# Designing a nanobody against a syntaxin N-terminal domain

Our target is a Syntaxin 6/10/61 N-terminal domain-containing protein from Malpighiales.

Target sequence: MASSFHEWESDPLFSAAEVVQDSSDRMESLFRRVLHQQSLVQSEHPDPRFLSSIEYHKRDLATILGTAKWQLEDFERAANSSIIANKSQTREDVISRHRQFIMAIREHINEVEKGVKGPSMGDSMRNSE

Starting nanobody, numbered sequentially: QVQLVESVGGLVQPGDSLRLSCAASGPTDIISSMAWFRQVPGKEREFVSHINEEGSTDYADSVEGRFTISRDSAKRTVYLQMNTLAPEDTAAYYCAALLIVTDPDGDIYLFQSWGQGTLVTVSS

Structure prediction before any mutation:
Amino acid sequence: MASSFHEWESDPLFSAAEVVQDSSDRMESLFRRVLHQQSLVQSEHPDPRFLSSIEYHKRDLATILGTAKWQLEDFERAANSSIIANKSQTREDVISRHRQFIMAIREHINEVEKGVKGPSMGDSMRNSE
Amino acid sequence: QVQLVESVGGLVQPGDSLRLSCAASGPTDIISSMAWFRQVPGKEREFVSHINEEGSTDYADSVEGRFTISRDSAKRTVYLQMNTLAPEDTAAYYCAALLIVTDPDGDIYLFQSWGQGTLVTVSS
């Protein structure tokens, strides 16, 4: 969680946020693996088996990217529905915590999405840091 | 408990079209969105497409422009129209649903429900 952990423990969306966070973590890990493997290709004469491995990891990355986008969209709708249902009782700090979480995950998704679609992930890595 | 049942897939030639359907039963009012995934044996499931309850859609890059996800107005059935099929589209296709459940204490949970899968084979 990007915010304080104990504030999340009492949040009714805690379990849902954990699902999204887990997907985001898997996405980030696989993205870094792909970027690393691509940097090795650019610095060496690549083995064909190594290139095939990169293509498999890029497919897996596309899978988790799509999953994360899907889960985040539903999380955002759940958070908005919670605000509507408890309009006069929803605290501003809770709304802010949800927005910060959504923005953080969306930023990670956008970074990975640009890195996957670019002609060279090395160039994307330099720009996104 | 939401149950998902995919239509029978098929064996087709490159360039052919095929339409899959997935019928949901049980407490379908908790379905937030529905999706299609596919799996080549020995690999992880790959996201194909999803459609939310507002009708907004998203697609994997490998299928965009060729596949179309849709659903009926009752939100009980989702479809995947697959055009210009190629051998790389050969996989088991799974229907999936994200469920949003609110318990009596107001806590909100995301669950996933999955179909049994249906095989689509595009001859090489």

Every structure and outcome here is a computational prediction, and none comes from an assay.

## 1. H to R at position 50

Changing H to R at position 50, in CDR2, leaves us with an equally good predicted binder. Histidine rests against the target's W70 and hydrogen-bonds to its E73. Arginine keeps the packing and makes a salt bridge with E73. Meanwhile, the binder's S32 gains contact with target D74, but its N52 and E53 lose target R77, so gains and losses may cancel. We keep histidine.

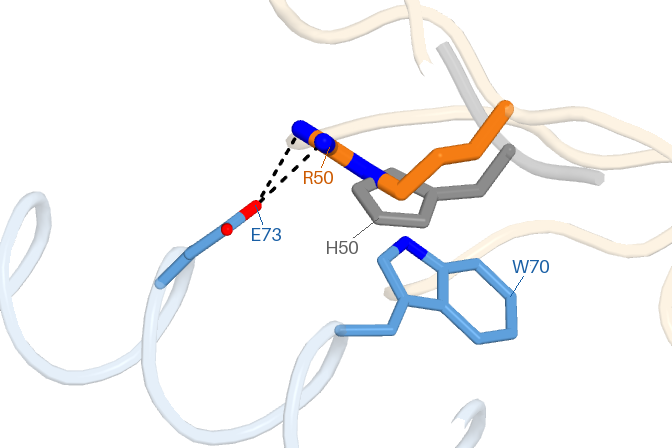
H to R at position 50 beside target W70 and E73, with the old side chain gray, the new one orange and target residues blue. These views use one predicted model apiece and draw its polar contacts as dashes; a bond that most other predictions lack is treated as absent in the text.

## 2. S to Y at position 32

The predicted consequence of S to Y at position 32, in CDR1, is weakened binding. Serine hydrogen-bonds to the target's D74 and R77, whereas the tyrosine variant cannot be placed reliably. A bulky ring probably cannot fit where that small hydroxyl sits, and serine stays.

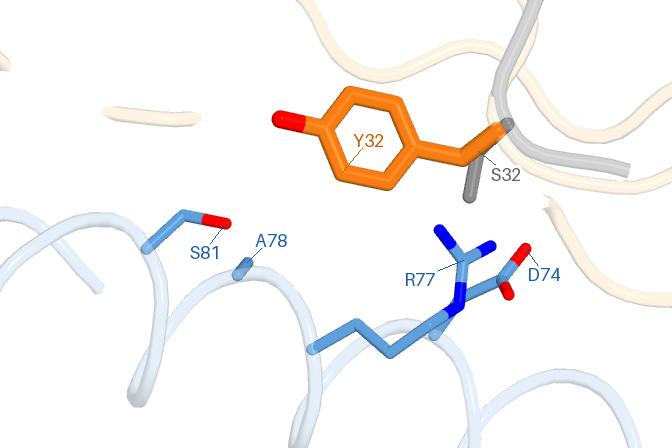
S to Y at position 32, with target D74, R77 and A78.

## 3. L to P at position 110

With L to P at position 110, in CDR3, the complex is predicted to form less readily. Leucine lies against the target's A16, and with proline no convincing arrangement emerges. Proline offers less hydrophobic reach and may distort the loop, so we retain leucine.

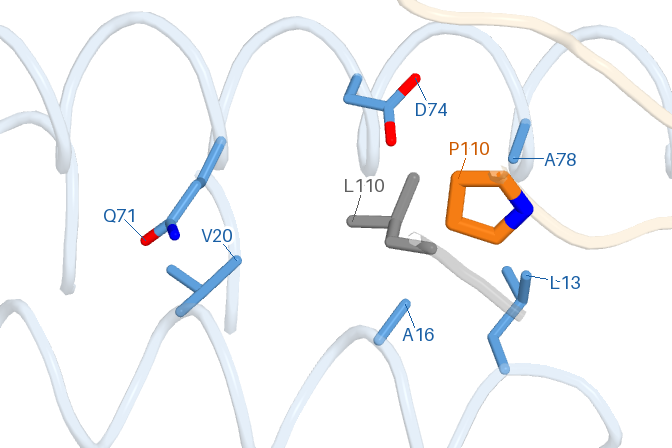
L to P at position 110, with target A16, D74 and A78.

## 4. I to V at position 108

Changing I to V at position 108, in CDR3, gives a comparable binder in the model. Both residues touch the target's L13 and make a backbone-to-backbone hydrogen bond with its P12. Isoleucine's extra carbon seems dispensable, but with nothing gained, we carry isoleucine forward.

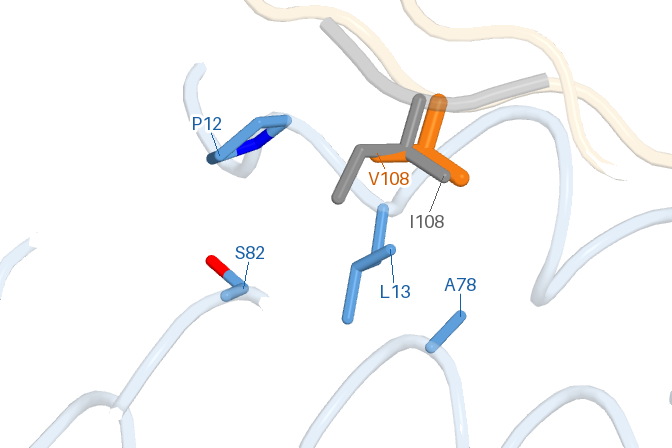
I to V at position 108, with target P12 and L13.

## 5. Q to Y at position 112

For Q to Y at position 112, in CDR3, the computed consequence is weaker binding. Glutamine only grazes the target's W70 and Q71, yet tyrosine leaves the binding geometry uncertain. Such light contacts don't explain the loss. Glutamine remains.

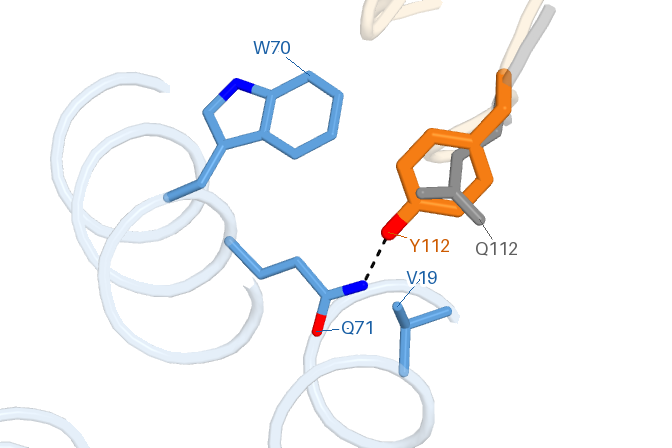
Q to Y at position 112, with target V19, W70 and Q71.

## 6. I to L at position 108

After I to L at position 108, we expect the complex to form less readily. Isoleucine's contacts with target P12 and L13 give way to an unresolved placement. Isoleucine and valine both branch right next to the backbone, and leucine doesn't, so shape may matter here. We stay with isoleucine.

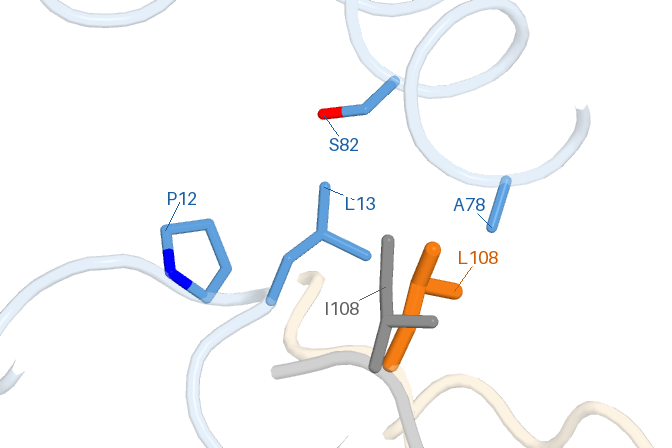
I to L at position 108, overlaid on the earlier design's pose near target P12 and L13.

## 7. S to H at position 33

Changing S to H at position 33, in CDR1, leaves a weaker predicted binder. Serine hydrogen-bonds to the target's W70 and D74, while the histidine variant finds no dependable fit. Histidine can form hydrogen bonds too, but its ring is probably too large here. The starting sequence is still the best design so far.

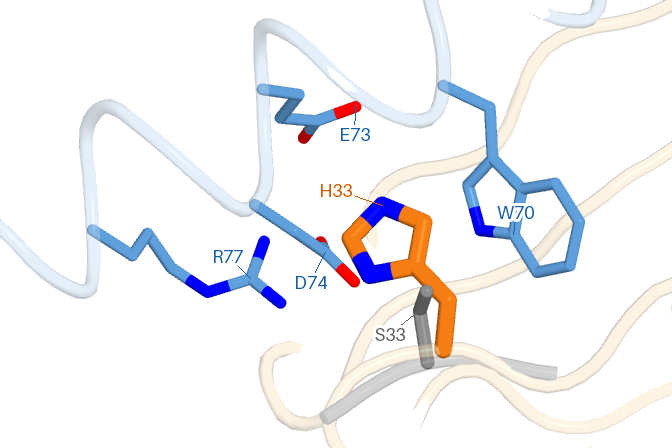
S to H at position 33, overlaid on the earlier design's pose near target W70 and D74.

## 8. E to W at position 53

The predicted consequence of E to W at position 53, in CDR2, is strengthened binding. Glutamate makes a salt bridge with the target's R77, whereas tryptophan spreads across E73, D74 and R77. Elsewhere, binder L110 picks up target D74, and binder N52 loses R77. Charged side chains have carbon stems that a ring can cover, which may be worth more than an exposed ion pair. This becomes the best design so far.

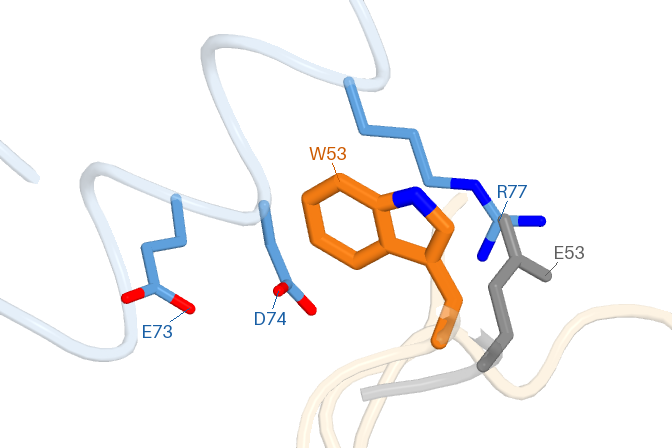
E to W at position 53, with target E73, D74 and R77.

## 9. L to V at position 98

With L to V at position 98, in CDR3, the modelled complex forms less readily. Leucine touches the target's W70, Q71 and D74. The shorter valine misses Q71, and the binder's W53 also loses D74. Leucine appears to fill this space better, so it stays.

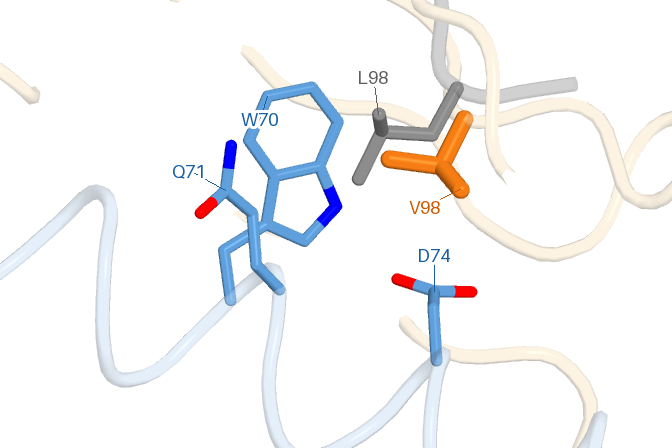
L to V at position 98, with target W70, Q71 and D74.

## 10. D to I at position 58

Changing D to I at position 58, in CDR2, leaves a far weaker predicted binder. Aspartate pairs with the target's K69, and the isoleucine variant has no trustworthy placement. A hydrocarbon cannot balance lysine's charge, so this salt bridge seems worth preserving. We keep aspartate.

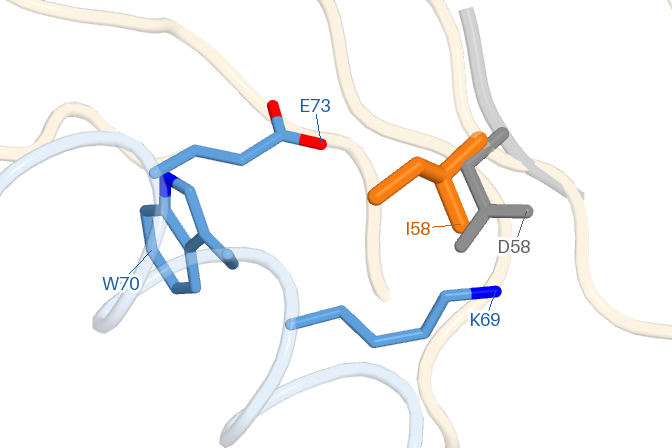
D to I at position 58, with target K69, W70 and E73.

## 11. L to W at position 110

For L to W at position 110, the expected consequence is greatly weakened binding. Leucine now nestles among the target's A16, D74 and F75. With tryptophan, the model cannot settle on a complex, plausibly because the double ring overfills that space. Leucine remains.

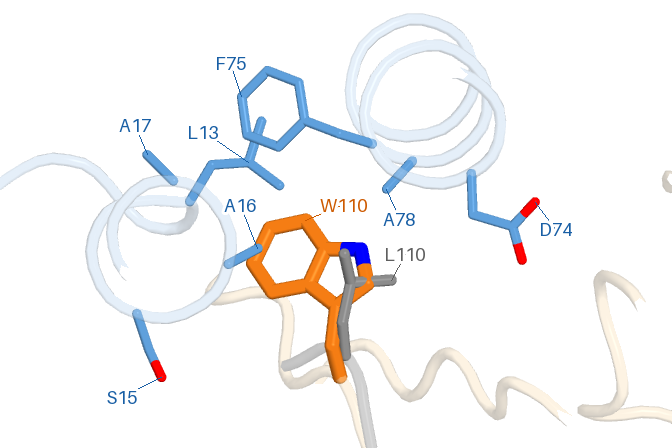
L to W at position 110, overlaid on the earlier design's pose near target A16, D74 and F75.

## 12. M to F at position 34

After M to F at position 34, in CDR1, the complex is predicted to form far more readily. Both residues merely brush the target's W70, and binder H50 loses its hydrogen bond to target E73, so the contacts don't explain the gain. This position usually faces a nanobody's core, where phenylalanine might steady the neighboring loop. We take this variant as the best design so far.

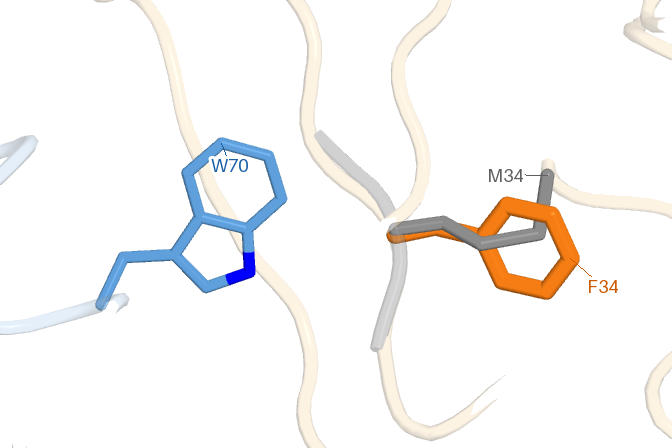
M to F at position 34, with target W70.

## 13. Y to M at position 109

Changing Y to M at position 109, in CDR3, leaves an equally good binder by prediction. Tyrosine leans on the target's S15, and methionine hardly reaches it. That contact apparently contributes little, though without an improvement we retain tyrosine.

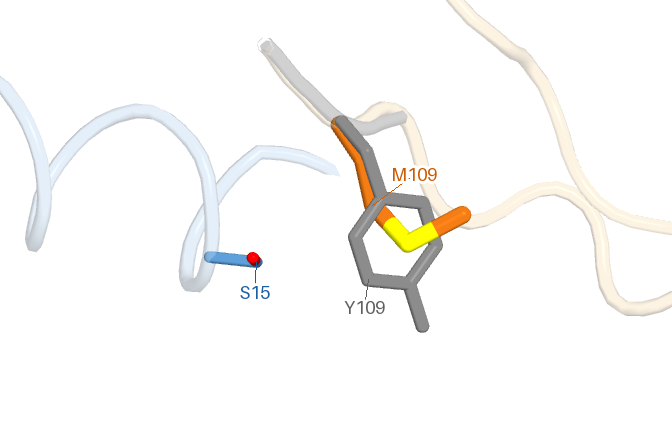
Y to M at position 109, with target S15.

## 14. L to Y at position 110

The computed consequence of L to Y at position 110 is much weaker binding. Leucine fits against target A16, D74 and F75, but tyrosine yields no credible arrangement. Together with proline and tryptophan, this suggests a site that suits a flexible, medium-sized aliphatic chain. We keep leucine.

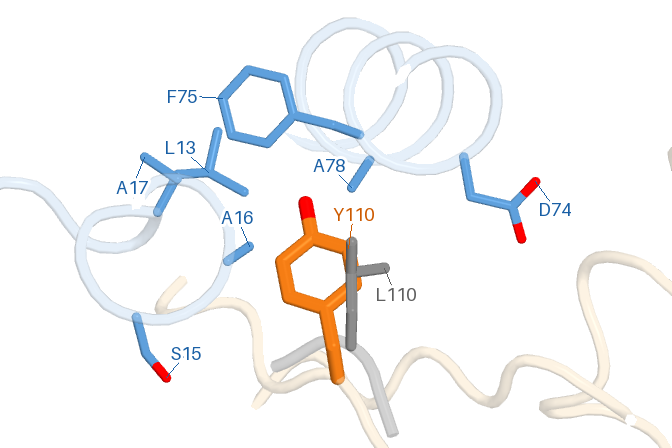
L to Y at position 110, overlaid on the earlier design's pose near target A16, D74 and F75.

## 15. L to R at position 98

With L to R at position 98, we expect the complex to form far less readily. Arginine keeps leucine's contacts with target W70 and D74, and even adds a salt bridge to D74, but loses Q71. Binder W53 also comes away from target E73 and D74, and binder F47 loses a backbone hydrogen bond to target T63. As with valine, a poorer fit here seems to disturb other contacts. Leucine stays.

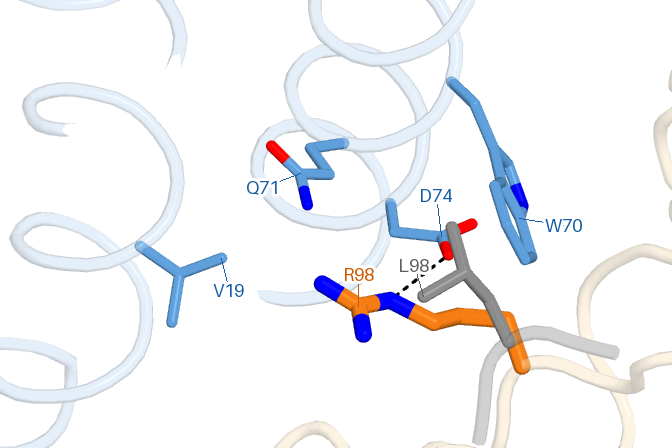
L to R at position 98, with target W70, Q71 and D74.

## 16. I to E at position 108

Changing I to E at position 108 leaves a far weaker predicted binder. Isoleucine sits against target P12 and L13, while the glutamate variant's position is unclear. Glutamate lacks the early branch and brings a charge to a hydrophobic spot, which may be why it fares worse than leucine. We retain isoleucine.

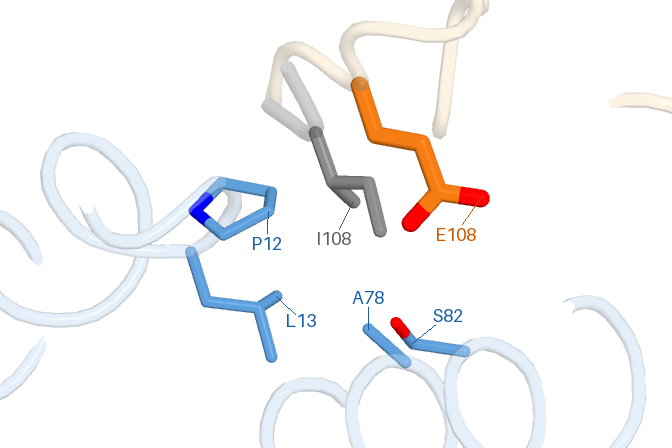
I to E at position 108, overlaid on the earlier design's pose near target P12 and L13.

## 17. H to F at position 50

For H to F at position 50, the predicted consequence is stronger binding. By now histidine packs only against the target's W70, having lost its bond to E73. Phenylalanine covers K69, W70 and E73. Where arginine's added charge brought no net gain earlier, broader nonpolar contact seems to help. This is now the best design so far.

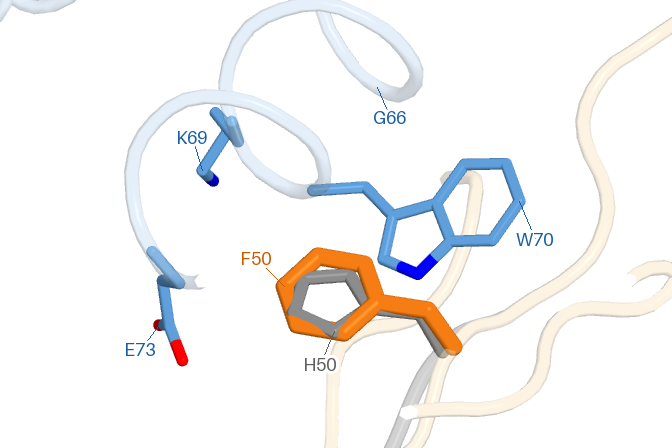
H to F at position 50, with target K69, W70 and E73.

## 18. W to E at position 53

After W to E at position 53, the modelled complex forms less readily. Glutamate touches the target's R77 and restores the salt bridge, but gives up tryptophan's contacts with E73 and D74. This reversal suggests the ring still helps alongside both new phenylalanines, so we keep it.

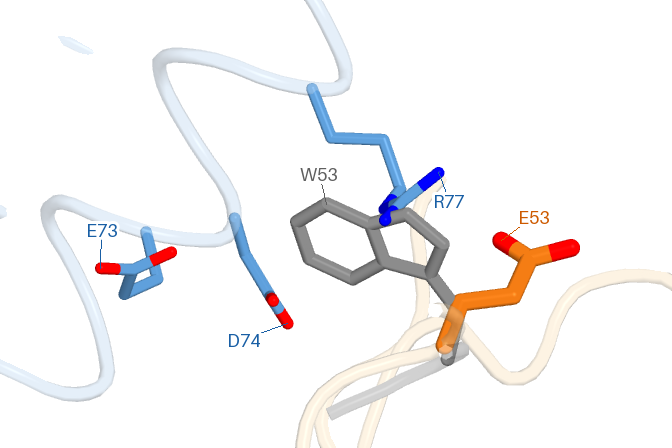
W to E at position 53, with target E73, D74 and R77.

## What this target wants

The best design overall combines M to F at position 34, H to F at position 50 and E to W at position 53. It is predicted to bind far better than the start, with a confidently modelled interface.

Final sequence: QVQLVESVGGLVQPGDSLRLSCAASGPTDIISSFAWFRQVPGKEREFVSFINWEGSTDYADSVEGRFTISRDSAKRTVYLQMNTLAPEDTAAYYCAALLIVTDPDGDIYLFQSWGQGTLVTVSS

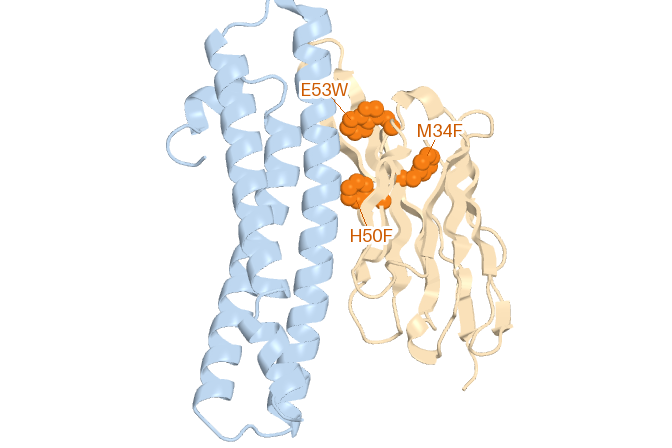
The final complex, with the target pale blue, the binder pale orange and the mutated side chains as orange spheres.

The predictions favor covering the target's helical face around W70, from K69 to R77. On the binder, that means aromatic rings at positions 50 and 53, leucine at 98, small hydrogen-bonding serines at 32 and 33, and aspartate at 58 opposite target K69. They also favor phenylalanine at 34 and glutamine over tyrosine at 112, for reasons the contacts leave open.

Toward the target's P12, L13 and A16, the predictions prefer isoleucine or valine at binder position 108 and leucine at 110, while 109 accepts tyrosine or methionine.

They argue against bulky rings at 32, 33 and 110, proline at 110, leucine at 108, valine at 98, charge at 98 or 108, and a hydrophobic replacement at 58. Above all, they favor side chains that fit closely, and a new salt bridge is no substitute for that fit.